# Reading a minibinder's interface with an LprI family protein

The target is a protein of the LprI lysozyme inhibitor family from Pseudomonadaceae, and the sequence used here may be a single domain of it. Its binding site joins strands and loops to a neighboring helical surface, mixing hydrophobic side chains with charged and polar ones.

Target sequence: MKLLAILAVLALSPSTYASDYFENISGIEFSADSTEKCFNFDSLRTYNCIQHFYTESQEALERTFKRISSEVKRDNTLLTDSQEKWLAFRKSECKLRAASASAFQNPTAQGQLFFEACATELNNERVNKLNSIQLGCDSCLQ

The starting design is a helical minibinder of 78 residues: QKLSPKQQRVLEGAQEFAEENGIDDFPNEKEMRKIIRDIAKFEGFLLGDPDFELTEEEEDEVLEFLNEFLEERRKKKQ

Structure prediction before any mutation:
Amino acid sequence: MKLLAILAVLALSPSTYASDYFENISGIEFSADSTEKCFNFDSLRTYNCIQHFYTESQEALERTFKRISSEVKRDNTLLTDSQEKWLAFRKSECKLRAASASAFQNPTAQGQLFFEACATELNNERVNKLNSIQLGCDSCLQ
Amino acid sequence: QKLSPKQQRVLEGAQEFAEENGIDDFPNEKEMRKIIRDIAKFEGFLLGDPDFELTEEEEDEVLEFLNEFLEERRKKKQ
């Protein structure tokens, strides 16, 4: 039995590739590895690029919170309260950033793109924070 | 023959996208239709109108006009 093909595939799959925005349209490649780089495109591609990252970050946050919630064996009131207050913070913070960055000619639409870029950043930070919590382990609540 | 105001807005957005990126042709109808849908979604976003979308028949009509526009662009390059 030879396992070389399996090992080679695993070695070539870096995490940053899975999150990138990529489209090929008429042989023209559009790619970005962050929401900040989305704003370098024309307006349509900026919109699509931001939607890509925002959607993925929302799904990651939901998936992570559901997993952590299922690992809490007793009362999850502290977890749910923390998440509720964090969502309120995200909304206020990203409204603030969007208001300071809105473009003159289409402030509502531009503001929404900046809000979503901000929310993407905060979502990814929150996912990391939730993953760092030691829940559902033998050493917890000793 | 005549496009609705909604269809005309989407067509003009697609024409602008093609001009902005130097696009004279798409490899197939699926890719053209995807761009038409992307433009419709983007125009709805700009207007704050979540119901701004085209039916498949409306897309087909826009696609025909976009094809004519792109053919005229290719002819002018000759």

All structures and binding outcomes described here come from computational prediction rather than measurement.

At the start, binder F17 in helix 1 rests against target I25, D42, L44 and R45. The following loop runs past target I25, S26 and I28, and helix 2 stretches from the target's strands to its helices. Each trial applies one or more swaps to the parent sequence, meaning the best design so far.

## 1. What does F42A do to helix 2?

The design ranks lower with F42A, so the swap is dropped. The binder's phenylalanine lies against target S43, L44 and Y47, while alanine reaches only Y47. New contacts elsewhere, including binder F17 with target F30, apparently cannot make up for the surface that the ring covers.

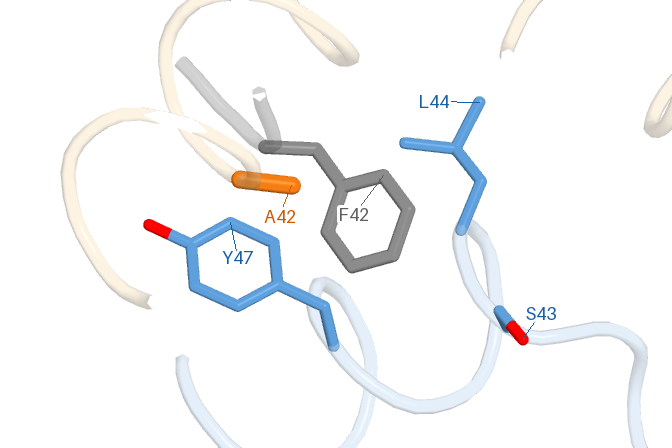
Binder swap F42A, with the old side chain in gray, the new one in orange, and target S43, L44 and Y47 in blue. Each close-up shows one of several predicted models, with close polar atoms joined by dashes; only those that persist from model to model count as bonds in the text.

## 2. Does K34R matter when the charge stays the same?

K34R leaves predicted affinity about level and is not kept. The lysine in binder helix 2 forms a salt bridge with target E23 while sitting near the like charge of target R45. Arginine stays near R45 and loses the bridge, which suggests that this pairing contributes little.

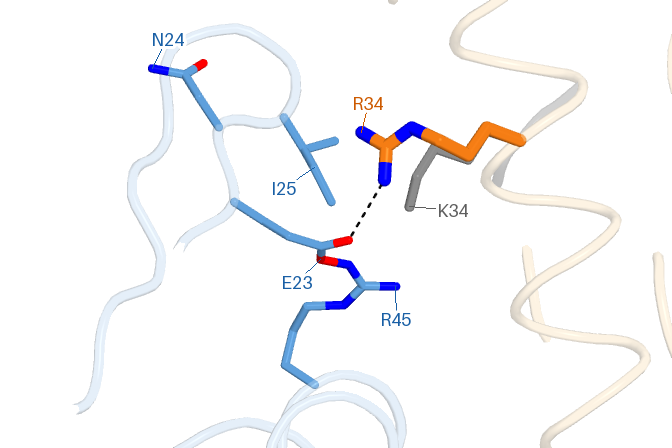
Binder swap K34R beside target E23, N24, I25 and R45.

## 3. How does I23E+L46W fare?

I23E+L46W is computed to be highly unfavorable and is discarded. In the parent sequence, loop residue I23 touches target S26 and I28, and L46 in helix 2 grazes target A109. The variant cannot be placed reliably on the target. A charge beside hydrophobic I28 or the bulk of tryptophan could be responsible, but the effects cannot be separated.

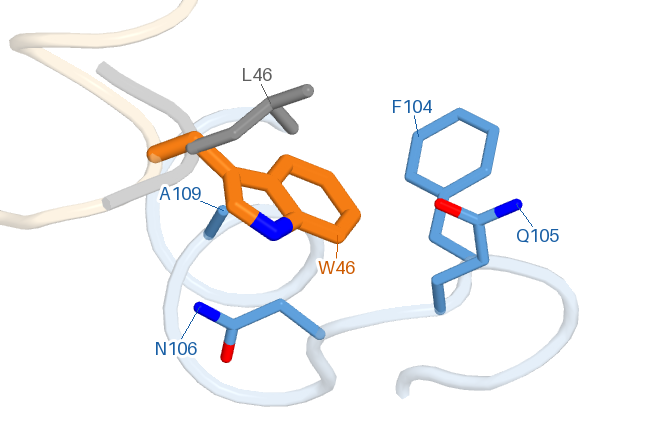
Binder swap L46W near target F104, Q105, N106 and A109.

## 4. What comes of E20H in helix 1?

Predicted affinity falls with E20H, and glutamate stays. Binder E20 sits near another negative charge, target D42, and histidine replaces that repulsion with a direct contact. This looks helpful locally, but binder F26 also loses contact with target I25, which may outweigh the gain.

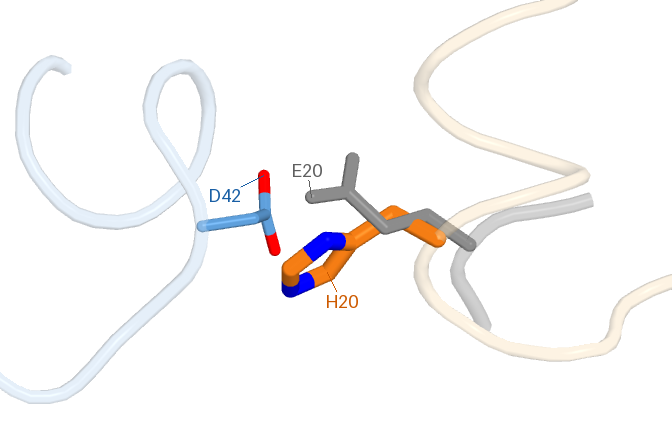
Binder swap E20H next to target D42.

## 5. How does the interface respond to D38W?

D38W ranks far lower and is rejected. Although near the like charge of target E23, the aspartate in binder helix 2 forms a salt bridge with target R45 and a hydrogen bond with target N48. No dependable bound structure emerges with tryptophan, plausibly because a large neutral ring cannot reproduce those interactions.

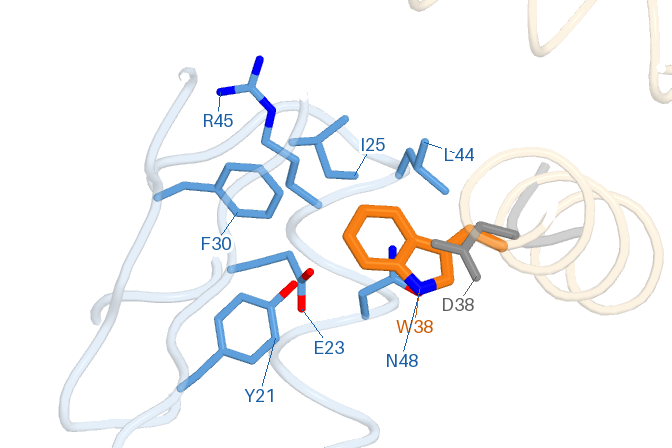
Binder swap D38W among target residues including E23, L44, R45 and N48.

## 6. What does an aromatic ring do in N21Y?

N21Y is roughly equal by the score, so the parent sequence stands. The asparagine in binder helix 1 only brushes target I28, F30 and D42. Tyrosine settles against F30 and D42 and hydrogen bonds to the latter. Meanwhile, binder D38 loses its hydrogen bond to target N48, so the changes may cancel.

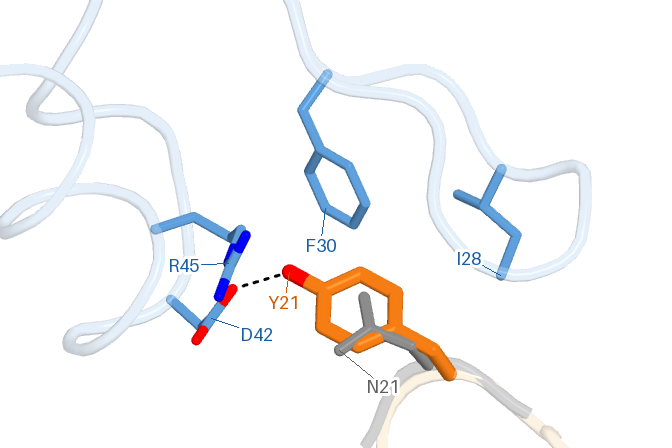
Binder swap N21Y with target I28, F30, D42 and R45.

## 7. What happens with P27A+I35V?

Predicted affinity rises with P27A+I35V, and both swaps enter the parent sequence. The binder's loop proline hardly meets target S26, whereas alanine makes a backbone hydrogen bond to it. In helix 2, the smaller valine preserves isoleucine's contact with target I25.

Binder E31 gains a hydrogen bond to target S26 and binder F17 reaches target F30, though binder I23 loses touch with S26. Replacing proline frees a backbone NH and may let the loop fit better, but neither swap can be credited alone.

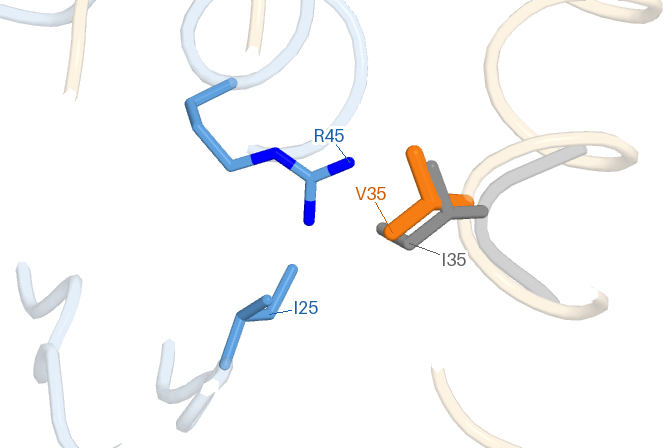
Binder swap I35V beside target I25 and R45.

## 8. What is the effect of L46P?

L46P is expected to be a much weaker binder and is set aside. Where the binder's leucine skims target A109, proline sits against both T108 and A109. However, binder D25 loses its backbone hydrogen bond to target S26, and binder F45 trades target A109 for E116. Proline interrupts helical hydrogen bonding, so strain in helix 2 is a plausible cause.

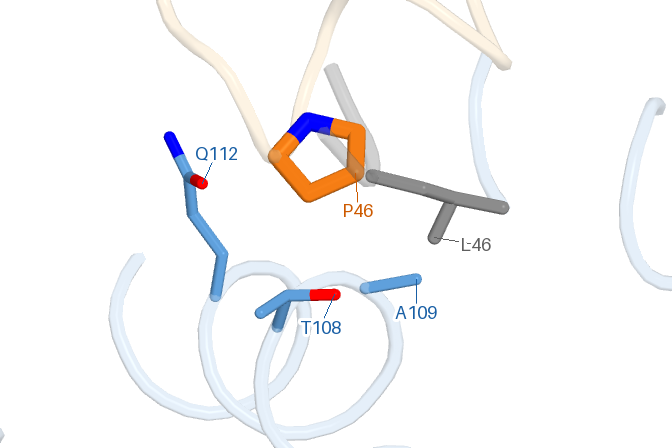
Binder swap L46P near target T108, A109 and Q112, with the old binder overlaid on the new pose.

## 9. Does A40I make a difference?

A40I is superior by the score and is carried forward. Neither alanine nor isoleucine makes a lasting target contact from this spot in binder helix 2, so the contacts do not explain the gain. Better packing within the binder is one possibility.

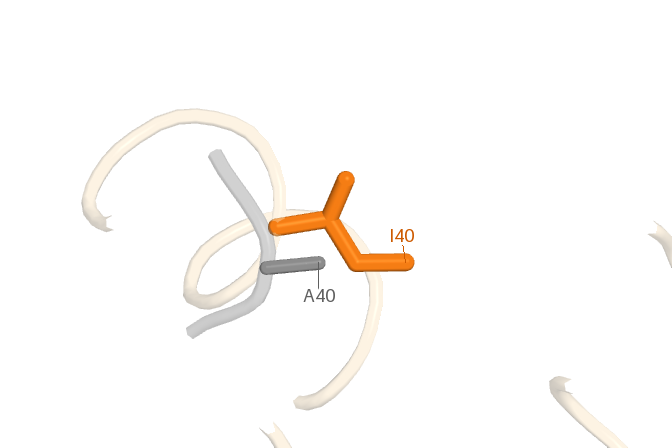
Binder swap A40I, with no target residue close enough to draw.

## 10. How does F42A behave in the updated parent sequence?

F42A is again computed to be unfavorable, and phenylalanine remains. As before, alanine keeps target Y47 but gives up S43 and L44. Binder D25 also loses its backbone hydrogen bond to target S26. The same result in two backgrounds strengthens the inference that this patch rewards a large hydrophobic side chain.

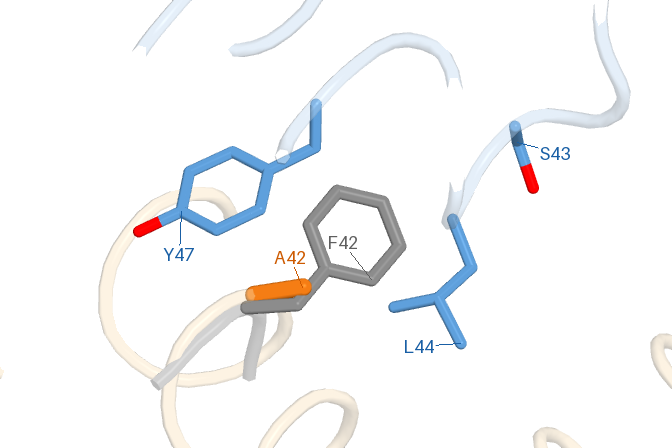
Binder swap F42A facing target S43, L44 and Y47.

## 11. What does E71A change in helix 3?

The ranking hardly moves with E71A, which is not adopted. Neither side chain at this binder position holds a contact with the target. Binder E31 gains contact with target S26, without evident benefit.

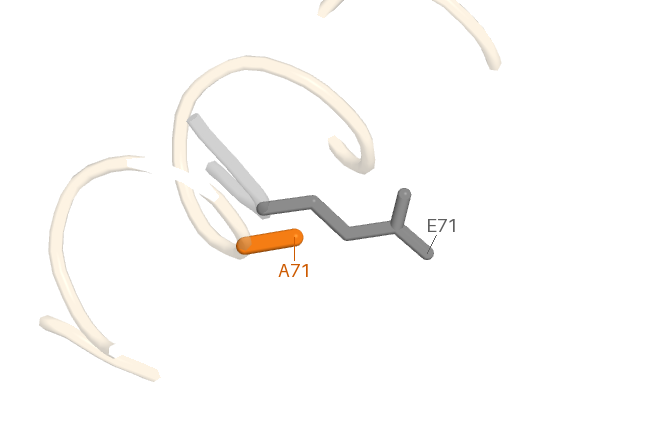
Binder swap E71A, with no target residue in drawing range.

## 12. Where does N21G+L47E rank?

N21G+L47E ranks far below the parent sequence and is dropped. By now binder N21 lies against target F30 and hydrogen bonds to target D42, while binder L47 has no persistent target contact. The variant's placement is too uncertain to interpret. Glycine removes the contacting side chain and may loosen helix 1, while glutamate may disturb the binder's own packing. Either or both could matter.

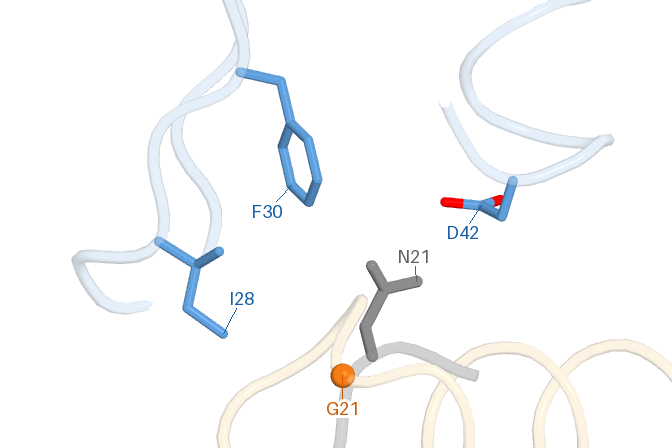
Binder swap N21G beside target I28, F30 and D42.

## 13. Does Q1N matter at the start of the chain?

Q1N is computed to be about neutral, so glutamine stays. The swap shortens a polar side chain at the binder's N terminus, where neither version engages the target consistently.

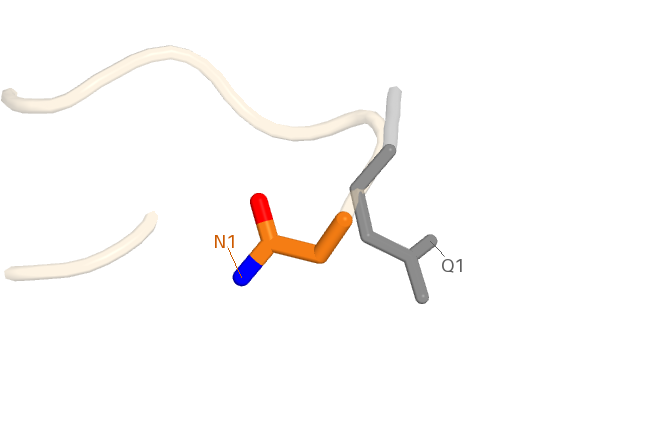
Binder swap Q1N, with no target residue near enough to show.

## 14. What follows from R37K?

Predicted affinity is essentially unchanged by R37K, and the swap is not retained. Both side chains are positive, and neither keeps hold of the target. Although next to binder D38 in sequence, this position is turned about 100 degrees around the helix, so it can play a very different role.

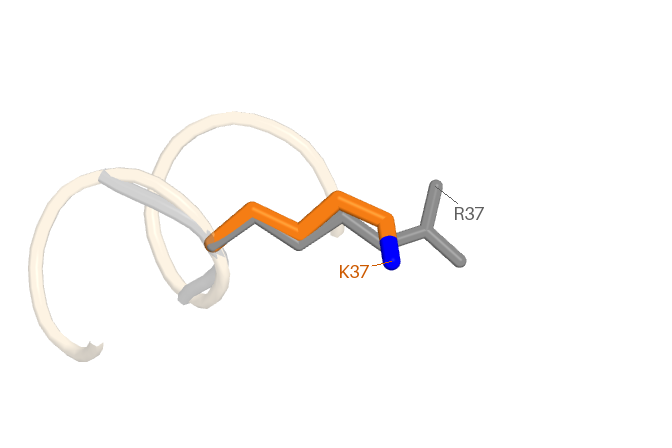
Binder swap R37K, with no target residue close enough to appear.

## 15. What does shortening a side chain do in I39A?

I39A is expected to be a stronger binder and becomes the parent sequence. Alanine in binder helix 2 still touches target L44, as isoleucine does. Around target S26, a backbone hydrogen bond from binder A27 reappears, the one from binder D25 goes, and binder E31 gains contact.

Binder E20 also sheds its close charge repulsion with target D42, while binder D38 loses contact with target L44. The smaller side chain may let the whole binder settle more comfortably.

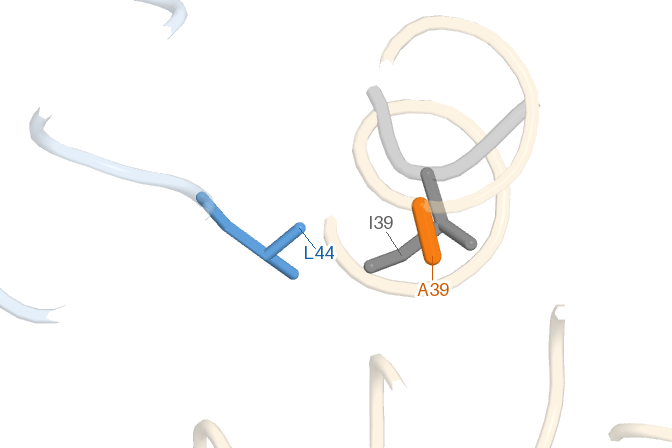
Binder swap I39A next to target L44.

## 16. What does the hydroxyl in F45Y contribute?

F45Y ranks about level with the parent sequence and is not kept. Both binder rings lie against target Y47, Q112, L113 and E116. Tyrosine adds hydrogen bonds to E116 and to the backbone of Q112 and L113. These may only repay the cost of taking the hydroxyl out of water.

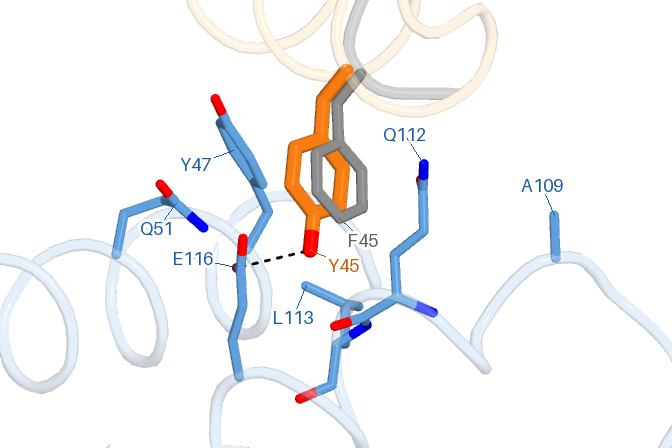
Binder swap F45Y among target residues including Y47, Q112, L113 and E116.

## 17. How does D38L compare?

D38L is far inferior by the score, so aspartate stays. The binder's leucine touches target L44, Y47 and N48, but forfeits the salt bridge to target R45 and the hydrogen bond to N48. Binder E31 also loses contacts with target I25 and S26. Together with D38W, this suggests that hydrophobic contact cannot replace the polar pairing here.

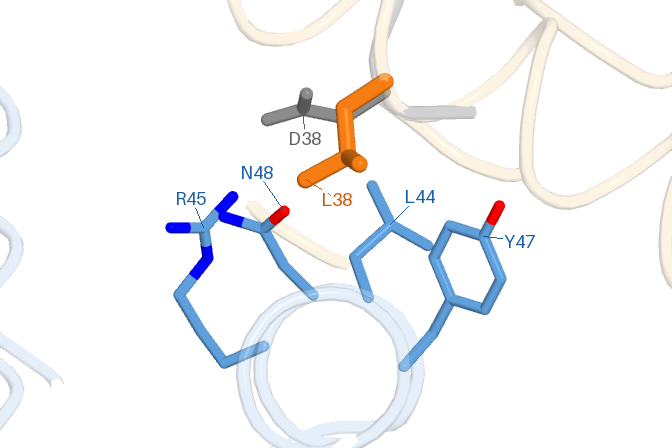
Binder swap D38L with target L44, R45, Y47 and N48.

## 18. What do the charges in N21R+F42D do?

Predicted affinity falls sharply with N21R+F42D, and the pair is rejected. In the parent sequence, N21 meets target F30 and D42, and F42 covers target S43, L44 and Y47. The variant yields no trustworthy bound arrangement. Putting a charge on that largely hydrophobic patch is a likely cost, consistent with F42A, but the arginine may contribute too.

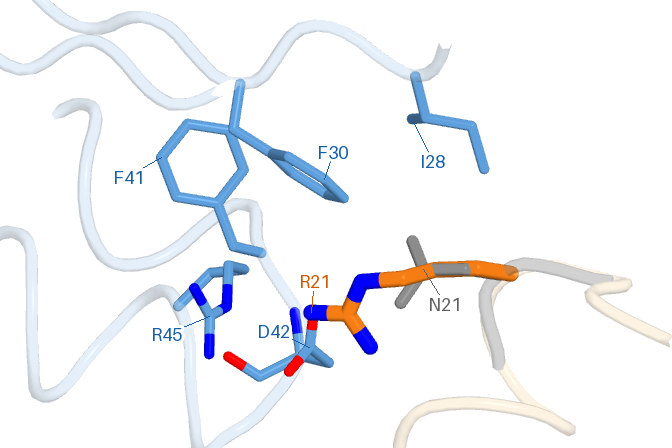
Binder swap N21R near target I28, F30, F41, D42 and R45, with the variant overlaid on the earlier design's pose.

## The resulting design and what the target favors

The best design overall carries P27A+I35V+I39A+A40I. It ranks far higher than the starting design, and its interface is predicted with confidence.

Final sequence: QKLSPKQQRVLEGAQEFAEENGIDDFANEKEMRKVIRDAIKFEGFLLGDPDFELTEEEEDEVLEFLNEFLEERRKKKQ

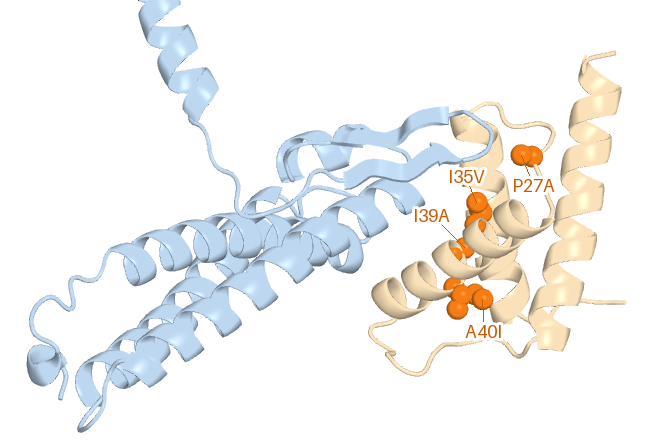
The whole final complex, with the target in pale blue, the binder in pale orange, and side chains that differ from the start as orange spheres.

The predictions favor a binder whose helix 2 combines polar pairing with hydrophobic cover. Binder position 38 does best as aspartate, paired with target R45 and N48, and position 42 as phenylalanine, spread over target S43, L44 and Y47. At binder position 45, phenylalanine and tyrosine serve about equally against target Y47, Q112, L113 and E116. Small alanine is preferred to isoleucine at binder position 39, beside target L44, while the reverse holds at position 40, which lacks a stable target contact.

Toward the strands, the favored design surrounds target I25 with binder residues including hydrophobic F17, F26 and V35, and sets binder I23 against target I28. Binder A27 and E31 hydrogen bond to target S26, and binder N21 to target D42. The support for binder A27 and V35 is joint, and the roles of binder F17, F26 and E31 rest on modelled contacts alone.

The predictions argue against hydrophobic replacements for binder D38, removing the ring of F42, histidine at position 20 and proline at position 46. They also disfavor I23E+L46W, N21G+L47E and N21R+F42D as pairs. Added contacts alone are a poor guide here: the higher-ranking designs keep the binder's aspartate and aromatic anchors and adjust the residues around them.